# Tuning a nanobody against NAD(P)H-quinone oxidoreductase subunit N

The target is subunit N from Nostoc sp.: MALITTGNGLIRDLEKFGSVGVYVPLEGGFEGRYRRRLRAAGYTTLQFTARGLGDVAAYLTGVHGVRPPHLGKKSSGNGAAVGNVYYLPPIVGSQLEHLPPKSKGLVLWIIEGHILSDQEVEFLTSLPSLEPRVKVVVERGGDRTFRWKALKDTFSASYQAV

The starting nanobody is: QVQLQESGGGLVQAGGSLRLSCTTSGFNIGLYQLSWFRQAPGEEREFVGAIIFVLGRTDYADSVKGRFTISRDNAKNTFYLQMNSLKTEDTAVYYCAATKGKPSRDVKDVDYWGQGTQVTVSS

The two are predicted to dock like this:
């Protein structure tokens, strides 16, 4: 009941600030509920974990190298695979290119975002300014109830953005 | 220390090509629009083109559209201005520039400037 009511407020604040940090109860499942509401509001959503990605800016915007499977022949016999690497398009750019015609934009929903550095969080707060069709939700921690605030307000006390 | 440094300027004949480079340091360029401006003698600085560095999206002034191309090299924190089909009116000092946050063509929104490199197009 309360989550449905607060969901409207979340979307309003996400649209206002471009990025929000959320604090979620331990029982889980909130990202699925809010992703459904975001899709009903007209957004395309992409969910991923912050864990194991390396730098999040590079993950979201960098070209990902993959060896073409049809060119699987090795050119070296000395222990290292050598061959062509082809690139997957950048995640954010690719998602934006394939948005449905009536889409309001792309929402990135990042779970386990408490492990992100302040520099990574600064990038995520800046991304909606650089590209207004992108909004960002970052799970910054836990709480007994679901709550949120602007992502820019979730930096550690000592962090000073440049 | 924030730093932007242009290179590649020089003298070129009309119809020729030239490539400028801007190497950056001291800031997180992923948060920035990077841009080229130019200033002819006695003129105000004018917008030439820009790139949202992390996204690769470009924007160009009408006077250079189709002739100039901006590109980037993420590994080197460097972006480029490829100038083709150069005209004598392209003669100017070219500046690279950085604007944090919301993209803008306005010289007043630039946060950091390079020192400039001279481009001279002879007839």
């Amino acid at each position: 009941m309360a989550l449905i009511t607060t969901g409207n407020g979340l979307i309003r604040d996400l649209e206002k600030f471009g990025s929000v940090g959320v604090y979620v109860p331990l029982e889980g499942g909130f990202e699925g509920r809010y992703r459904r509401r975001l899709r009903a509001a007209g957004y395309t959503t992409l969910q991923f974990t912050a864990r194991g990605l390396g730098d999040v800016a590079a993950y979201l915007t960098g070209v990902h190298g993959v060896r073409p499977p049809h060119l699987g022949k090795k050119s070296s016999g000395n222990g290292a695979a050598v061959g062509n690497v082809y690139y997957l398009p950048p995640i954010v750019g690719s998602q934006l290119e394939h948005l449905p015609p009536k889409s309001k934009g792309l929402v990135l929903w990042i779970i386990e975002g408490h492990i992100l550095s302040d520099q990574e969080v600064e990038f995520l707060t800046s991304l909606p300014s650089l590209e207004p069709r992108v909004k960002v939700v970052v799970e910054r921690g836990g709480d007994r109830t679901f709550r949120w605030k602007a992502l820019k307000d979730t930096f550690s006390a000592s962090y000073q953005a440049v | 220390q924030v730093q932007l440094q242009e290179s590649g300027g020089g003298l070129v004949q009309a119809g020729g090509s030239l490539r400028l480079s801007c190497t950056t340091s001291g800031f997180n360029i992923g948060l920035y629009q990077l841009s080229w401006f130019r200033q002819a003698p006695g003129e105000e600085r004018e917008f030439v083109g820009a790139i949202i560095f992390v996204l690769g999206r470009t924007d160009y002034a009408d006077s250079v559209k189709g002739r100039f191309t901006i590109s980037r090299d993420n590994a080197k924190n460097t972006f480029y201005l490829q100038m083709n089909s150069l005209k004598t009116e392209d003669t100017a000092v070219y500046y690279c520039a950085a604007t944090k946050g919301k993209p803008s063509r306005d010289v007043k929104d630039v946060d950091y400037w390079g020192q400039g490199t001279q481009v001279t197009v002879s007839s």

The site is largely helical. Binder Leu31 rests against target Glu122 and Phe123, binder Val54 against target Thr61 and Phe123, and binder Ile52 against target Leu130. Binder Arg57 and Lys100 form salt bridges with target Glu131 and Glu122, respectively.

All structures, and all verdicts on whether binding rises, falls or holds, come from computation rather than measurement. Numbering runs sequentially along each chain, without an antibody scheme. Each design mutates the baseline, meaning the best binder so far.

## 1. Ile52→Asp, Phe53→Leu, Gly101→Phe, Asp106→Ser

In CDR2, Ile52 packs against target Leu130, while in CDR3, Gly101 grazes target Ser129 and Leu130. Phe53 and Asp106 have no lasting contacts. Are these mutations tolerated?

No, predicted affinity falls steeply, and the starting design stays. No reliable pose emerges. Placing a charge against target Leu130 may be costly, but the mutations cannot be separated.

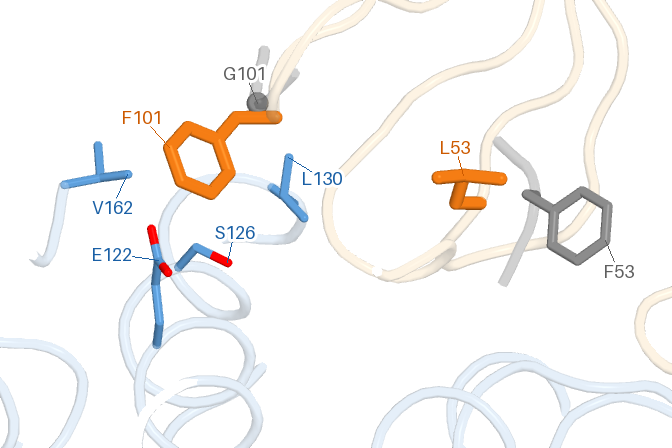
Gly101→Phe and Phe53→Leu (old side chains gray, new orange), with the old binder overlaid on the new pose and target Glu122, Ser126, Leu130 and Val162 in blue. These views use one predicted model apiece and draw its polar contacts as dashes; some don't hold up in repeat predictions, and the text doesn't count them.

## 2. Gly30→Asn, Gly101→Asn

Gly30 in CDR1 brushes target Phe123 and Leu130, as Gly101 does target Ser129 and Leu130. What effect do two asparagines have?

A strongly positive one on predicted binding, making this the baseline. Asn101 hydrogen-bonds to target Ser126, while Asn30 only skims target Ala57, Phe123 and Leu130. An amide suits a serine hydroxyl, though replacing flexible glycines may also steady the loops.

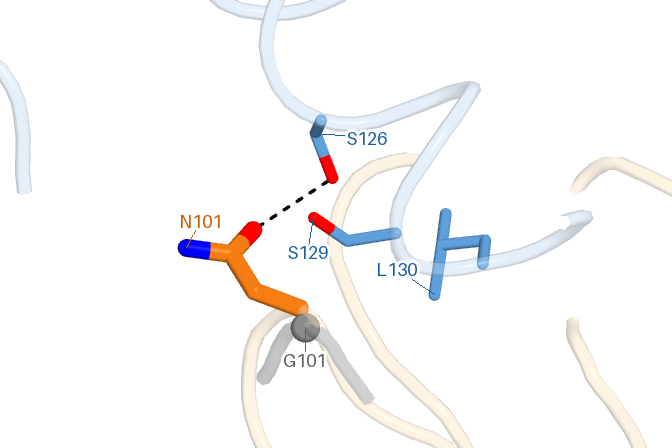
Gly101→Asn with target Ser126, Ser129 and Leu130.

## 3. Asn30→Tyr, Lys100→Arg, Asn101→Phe, Lys102→Arg

Lys100 pairs with target Glu122 and leans on target Val162, Asn101 bonds to target Ser126, and Asn30 and Lys102 make glancing contacts. Is this version a better binder?

No, it is predicted to be far poorer, and the baseline stands. It has no dependable pose, perhaps because the larger side chains crowd the site.

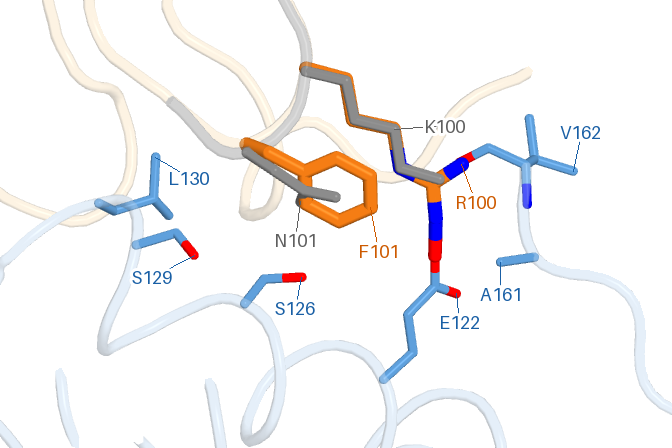
Lys100→Arg and Asn101→Phe with target Glu122, Ser126 and Val162.

## 4. Phe53→Trp, Asn101→Gly

Phe53 has no regular partner, whereas Asn101 bonds to target Ser126. Is changing both favorable?

It is about neutral for predicted binding, so the baseline stays. Trp53 finds no steady partner either, and Gly101 gives up the bond. Other contacts trade off: binder Leu55 replaces binder Pro103 against target Leu130, and binder Tyr32 bonds to target Val162's backbone. The Asn101 bond therefore seems dispensable in this setting.

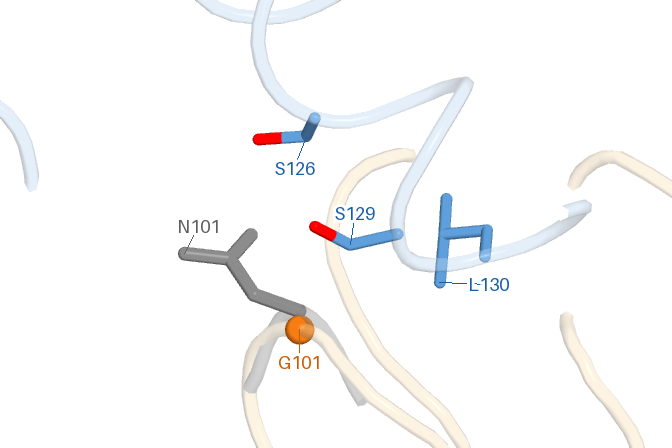
Asn101→Gly with target Ser126, Ser129 and Leu130.

## 5. Gln33→Tyr, Arg57→Lys, Pro103→Ile, Lys108→Ser

Gln33 grazes target Leu130, Pro103 packs against it, and Arg57 bonds to its backbone while pairing with target Glu131. Lys108 has no stable contact. Does affinity survive these mutations?

Yes, predicted affinity even rises slightly, and all four enter the baseline. Lys57 loses the backbone bond but keeps the salt bridge, still near the like charge of target Arg133. Tyr33 and Ile103 meet target Leu130 much as their predecessors do, Ser108 stays unengaged, and binder Asn101 now also packs against target Ser126. Snugger packing may explain the gain.

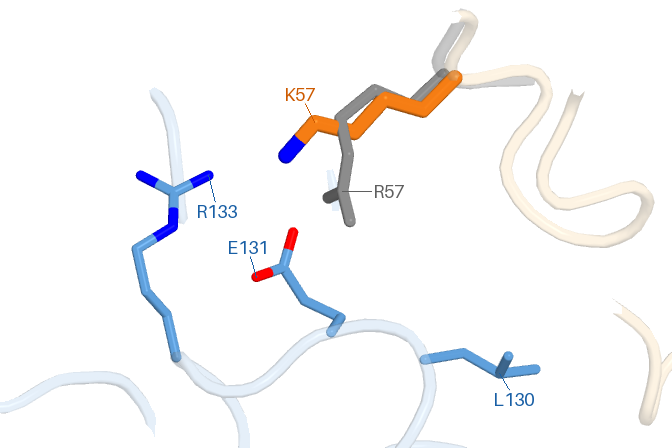
Arg57→Lys with target Leu130, Glu131 and Arg133.

## 6. Ile29→Leu, Leu31→Thr

In CDR1, Leu31 lies against target Glu122, Phe123 and Ser126, while Ile29 has no consistent target contact. How does this pair affect binding?

Very negatively, by prediction, so neither is kept. Without a trustworthy pose, contacts cannot explain the loss.

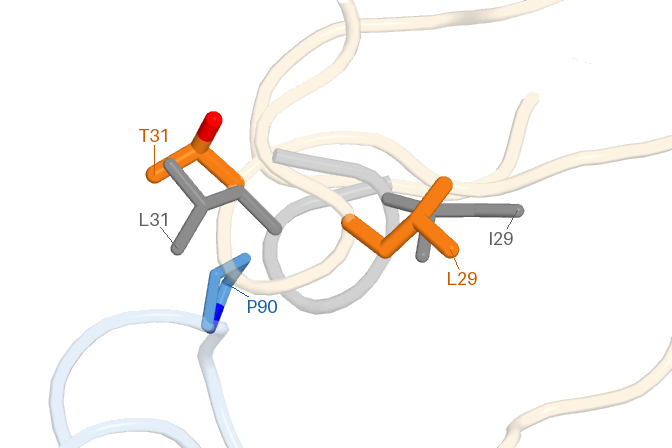
Leu31→Thr and Ile29→Leu, old binder overlaid on the new pose, with target Pro90.

## 7. Leu31→Thr

Leu31, touching target Glu122, Phe123 and Ser126, now changes alone. Does this version outdo the baseline?

Yes, it is the better predicted binder and becomes the baseline. Thr31 lets go of target Phe123 but keeps the other two contacts. Binder Asn28 gains hydrogen bonds to target Glu122 and the backbone of target Gln119, suggesting that a smaller residue lets CDR1 settle closer. By inference, design 6 suffers from Ile29→Leu, alone or in combination, perhaps through altered loop shape.

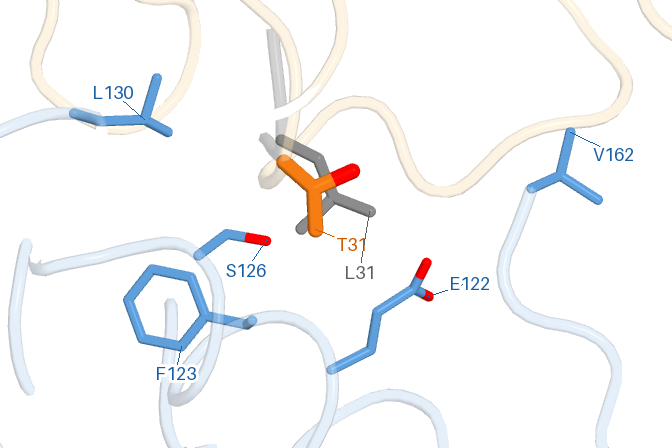
Leu31→Thr with target Glu122, Phe123 and Ser126.

## 8. Thr31→Leu, Ile103→Leu

Thr31 sits against target Glu122 and Ser126, and Ile103 against target Leu130. Are leucines favorable here?

No, they are computed to be highly unfavorable and are dropped. Leu31 regains target Phe123, but binder Asn28 loses its hydrogen bonds, mirroring design 7. Leu103 loses steady contact, so isoleucine's branching may matter too.

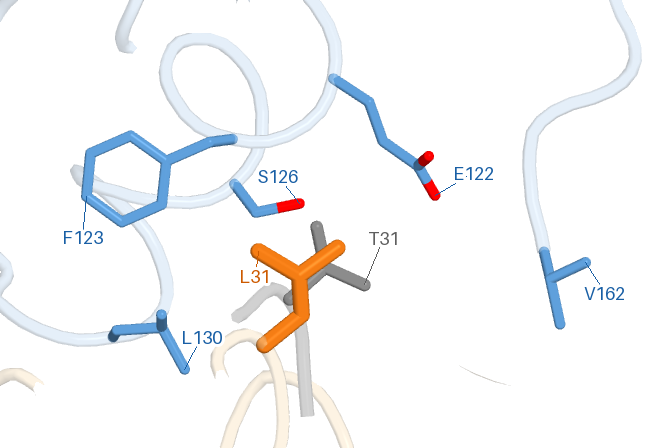
Thr31→Leu with target Glu122, Phe123 and Ser126.

## 9. Ile52→Thr

Ile52 makes a hydrophobic contact with target Leu130. Is threonine tolerated?

No, modelled affinity drops sharply, and Ile52 stays. No convincing pose appears. Threonine branches similarly but is shorter and polar, so it probably covers the target leucine poorly.

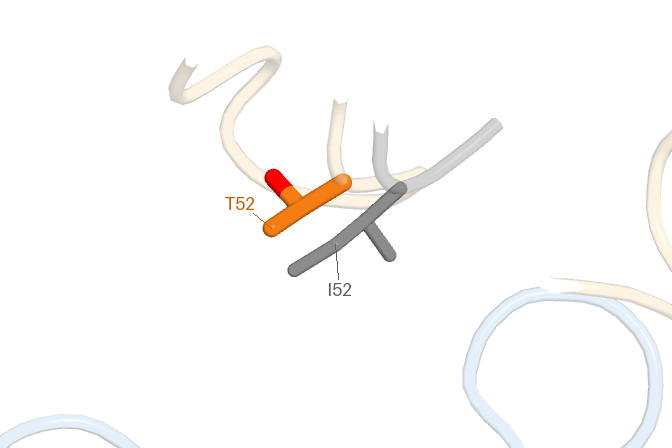
Ile52→Thr, old binder overlaid on the new pose, with no target residue near enough to draw.

## 10. Asn28→His, Leu55→Met

Asn28 bonds to target Gln119 and Glu122, while Leu55 skims target Thr61, Leu127, Leu130 and Glu131. What does replacing them do?

The predicted effect is strongly negative, leaving the baseline unchanged. The pose is uncertain. Histidine's ring may fail to reproduce the amide's bonds, though Met55 could also contribute.

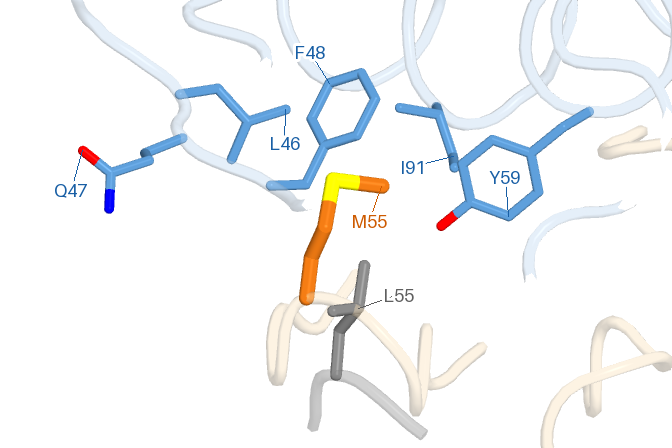
Leu55→Met, old binder overlaid on the new pose, with target Leu46, Gln47, Phe48, Tyr59 and Ile91.

## 11. Asn30→Ser, Thr31→His, Tyr32→Met, Ile52→Phe

Asn30 touches the target lightly, Thr31 meets target Glu122 and Ser126, Tyr32 bonds to target Val162's backbone, and Ile52 covers target Leu130. Does this version bind better?

No, it is expected to bind far more poorly and is set aside. No clear pose forms. Rings at binder positions 31 and 52 may be too bulky, but no mutation is isolated.

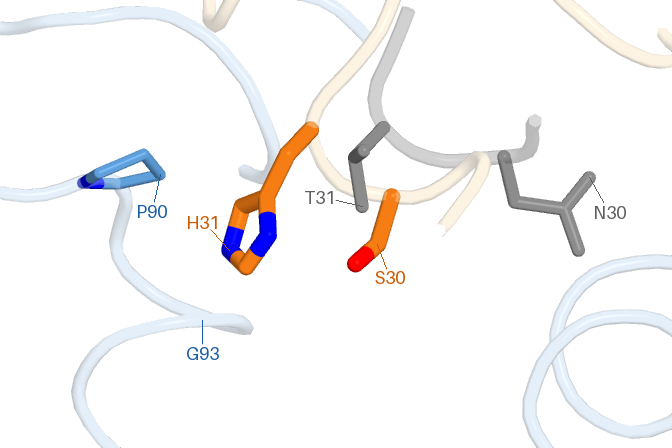
Thr31→His and Asn30→Ser, old binder overlaid on the new pose, with target Pro90 and Gly93.

## 12. Tyr32→Leu, Ile52→Trp

Tyr32 holds the backbone of target Val162, and Ile52 rests on target Leu130. Is this exchange favorable?

No, it is very unfavorable for predicted binding, and the baseline holds. The pose is unresolved. Leucine lacks tyrosine's hydroxyl and tryptophan may overfill the space, so either could be responsible.

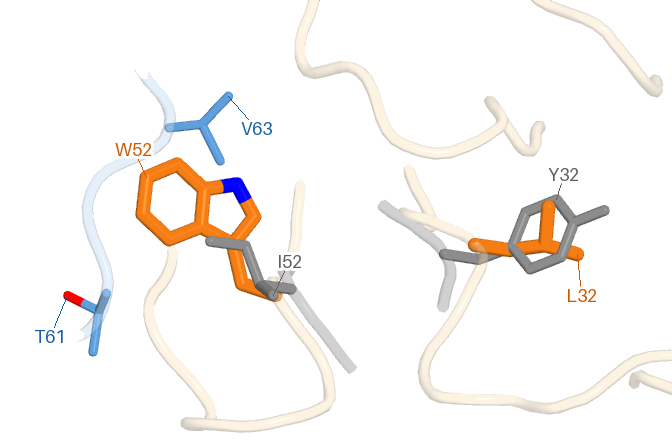
Ile52→Trp and Tyr32→Leu, old binder overlaid on the new pose, with target Thr61 and Val63.

## 13. Lys100→Arg, Asn101→Phe

Lys100 links target Glu122 and Val162, while Asn101 bonds to target Ser126. Can both change without loss of affinity?

No, predicted affinity falls, and both are discarded. Arg100 keeps the salt bridge and adds target Ala161. Phe101 packs against target Glu122 and Ser126 and bonds through its backbone to target Ser129. However, the bond to target Ser126 disappears, and binder Phe27, Asn28 and Tyr32 lose contacts. A bulkier CDR3 may gain ground at CDR1's expense.

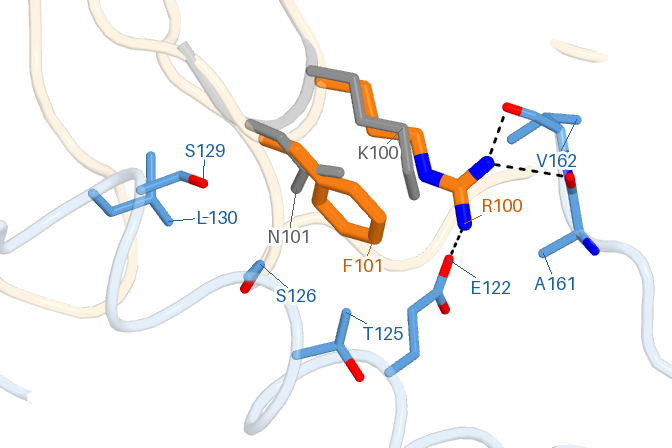
Lys100→Arg and Asn101→Phe with target Glu122, Ser126, Ser129, Ala161 and Val162.

## 14. Gly26→Tyr, Ile103→Asp

Gly26 just reaches target Val162, and Ile103 presses on target Leu130. What is the effect of mutating them?

A large negative one on computed binding, so the baseline remains. Tyr26 bonds to target Glu122 and packs against target Val162, but the pose shifts, and neither Asp103 nor binder Ile52 packs against target Leu130. A carboxylate probably suits that spot poorly, though Tyr26 may also drive the shift.

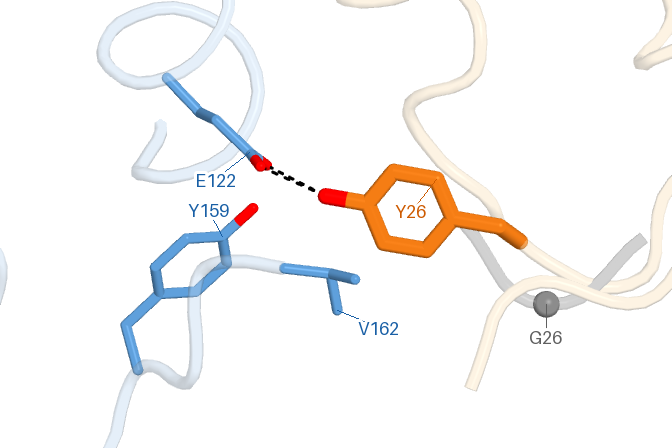
Gly26→Tyr with target Glu122, Tyr159 and Val162.

## 15. Thr31→Trp

Thr31 nestles against target Glu122 and Ser126. Is the tryptophan version the better binder?

No, it is predicted to be much poorer, and Thr31 stays. No credible pose results. Since threonine also beats leucine here, limited room is a likely reason.

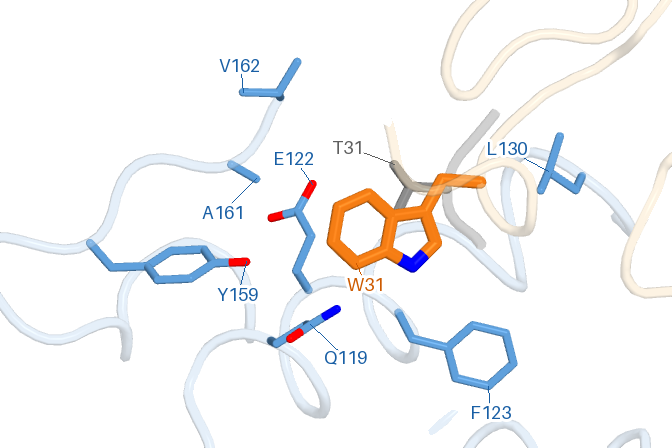
Thr31→Trp with target Gln119, Glu122, Phe123 and Val162.

## 16. Val54→Leu

Val54 contacts target Thr61 and Phe123, bonding to the former through its own backbone. Is a longer side chain favorable?

No, it is markedly unfavorable for modelled binding, and Val54 stays. Leu54 adds packing against target Ala57 but loses the backbone bond, and binder Asn28 stops packing against target Glu122. The extra length may push CDR2 out of bonding position.

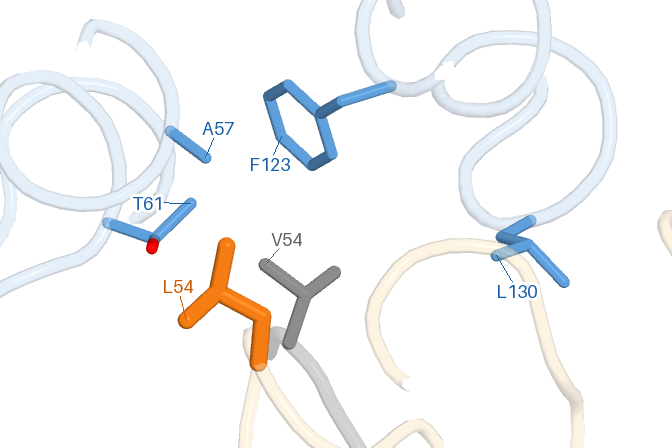
Val54→Leu with target Ala57, Thr61 and Phe123.

## 17. Phe27→Trp

Phe27 in CDR1 lies against target Val162. Is a larger ring tolerated?

No, predicted affinity falls heavily, and Phe27 stays. The binder cannot be placed reliably, possibly because the indole distorts CDR1.

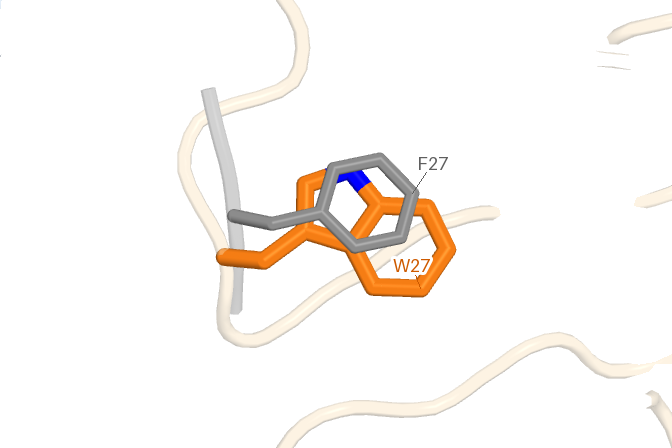
Phe27→Trp, old binder overlaid on the new pose, with no target residue near enough to draw.

## What this target wants

Design 7 is the overall best, with a confidently modelled interface and far better predicted binding than the start. It carries Gly30→Asn, Leu31→Thr, Gln33→Tyr, Arg57→Lys, Gly101→Asn, Pro103→Ile and Lys108→Ser.

Its sequence is: QVQLQESGGGLVQAGGSLRLSCTTSGFNINTYYLSWFRQAPGEEREFVGAIIFVLGKTDYADSVKGRFTISRDNAKNTFYLQMNSLKTEDTAVYYCAATKNKISRDVSDVDYWGQGTQVTVSS

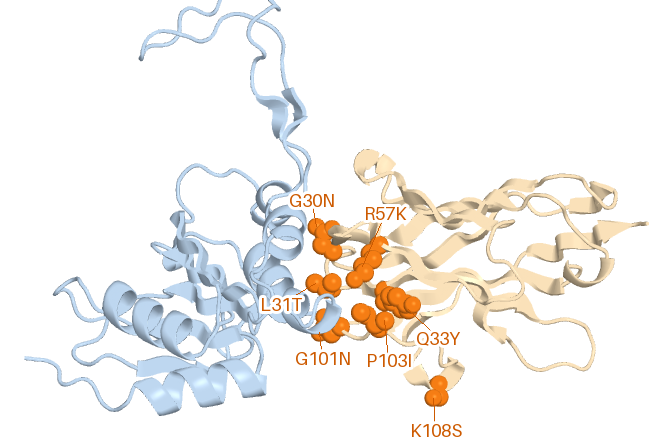
The final complex, target pale blue and binder pale orange, with side chains that differ from the start as orange spheres.

Along the helix bearing target Gln119, Glu122 and Ser126, the predictions favor compact polar residues: binder Asn28, Thr31 and, less certainly, Asn101. They favor β-branched hydrophobic residues nearby, with binder Ile52 and Ile103 on target Leu130, and binder Val54 on target Thr61 and Phe123. Binder Lys100 supplies a positive charge for target Glu122 and joins the binder's aromatic Phe27 and Tyr32 around target Val162.

The predictions argue against extra bulk at binder positions 27, 31 and 54, against polar replacements for the isoleucines facing target Leu130, and tentatively against altering binder Ile29. A larger side chain can add contacts yet lower predicted affinity, so check which existing hydrogen bonds it costs.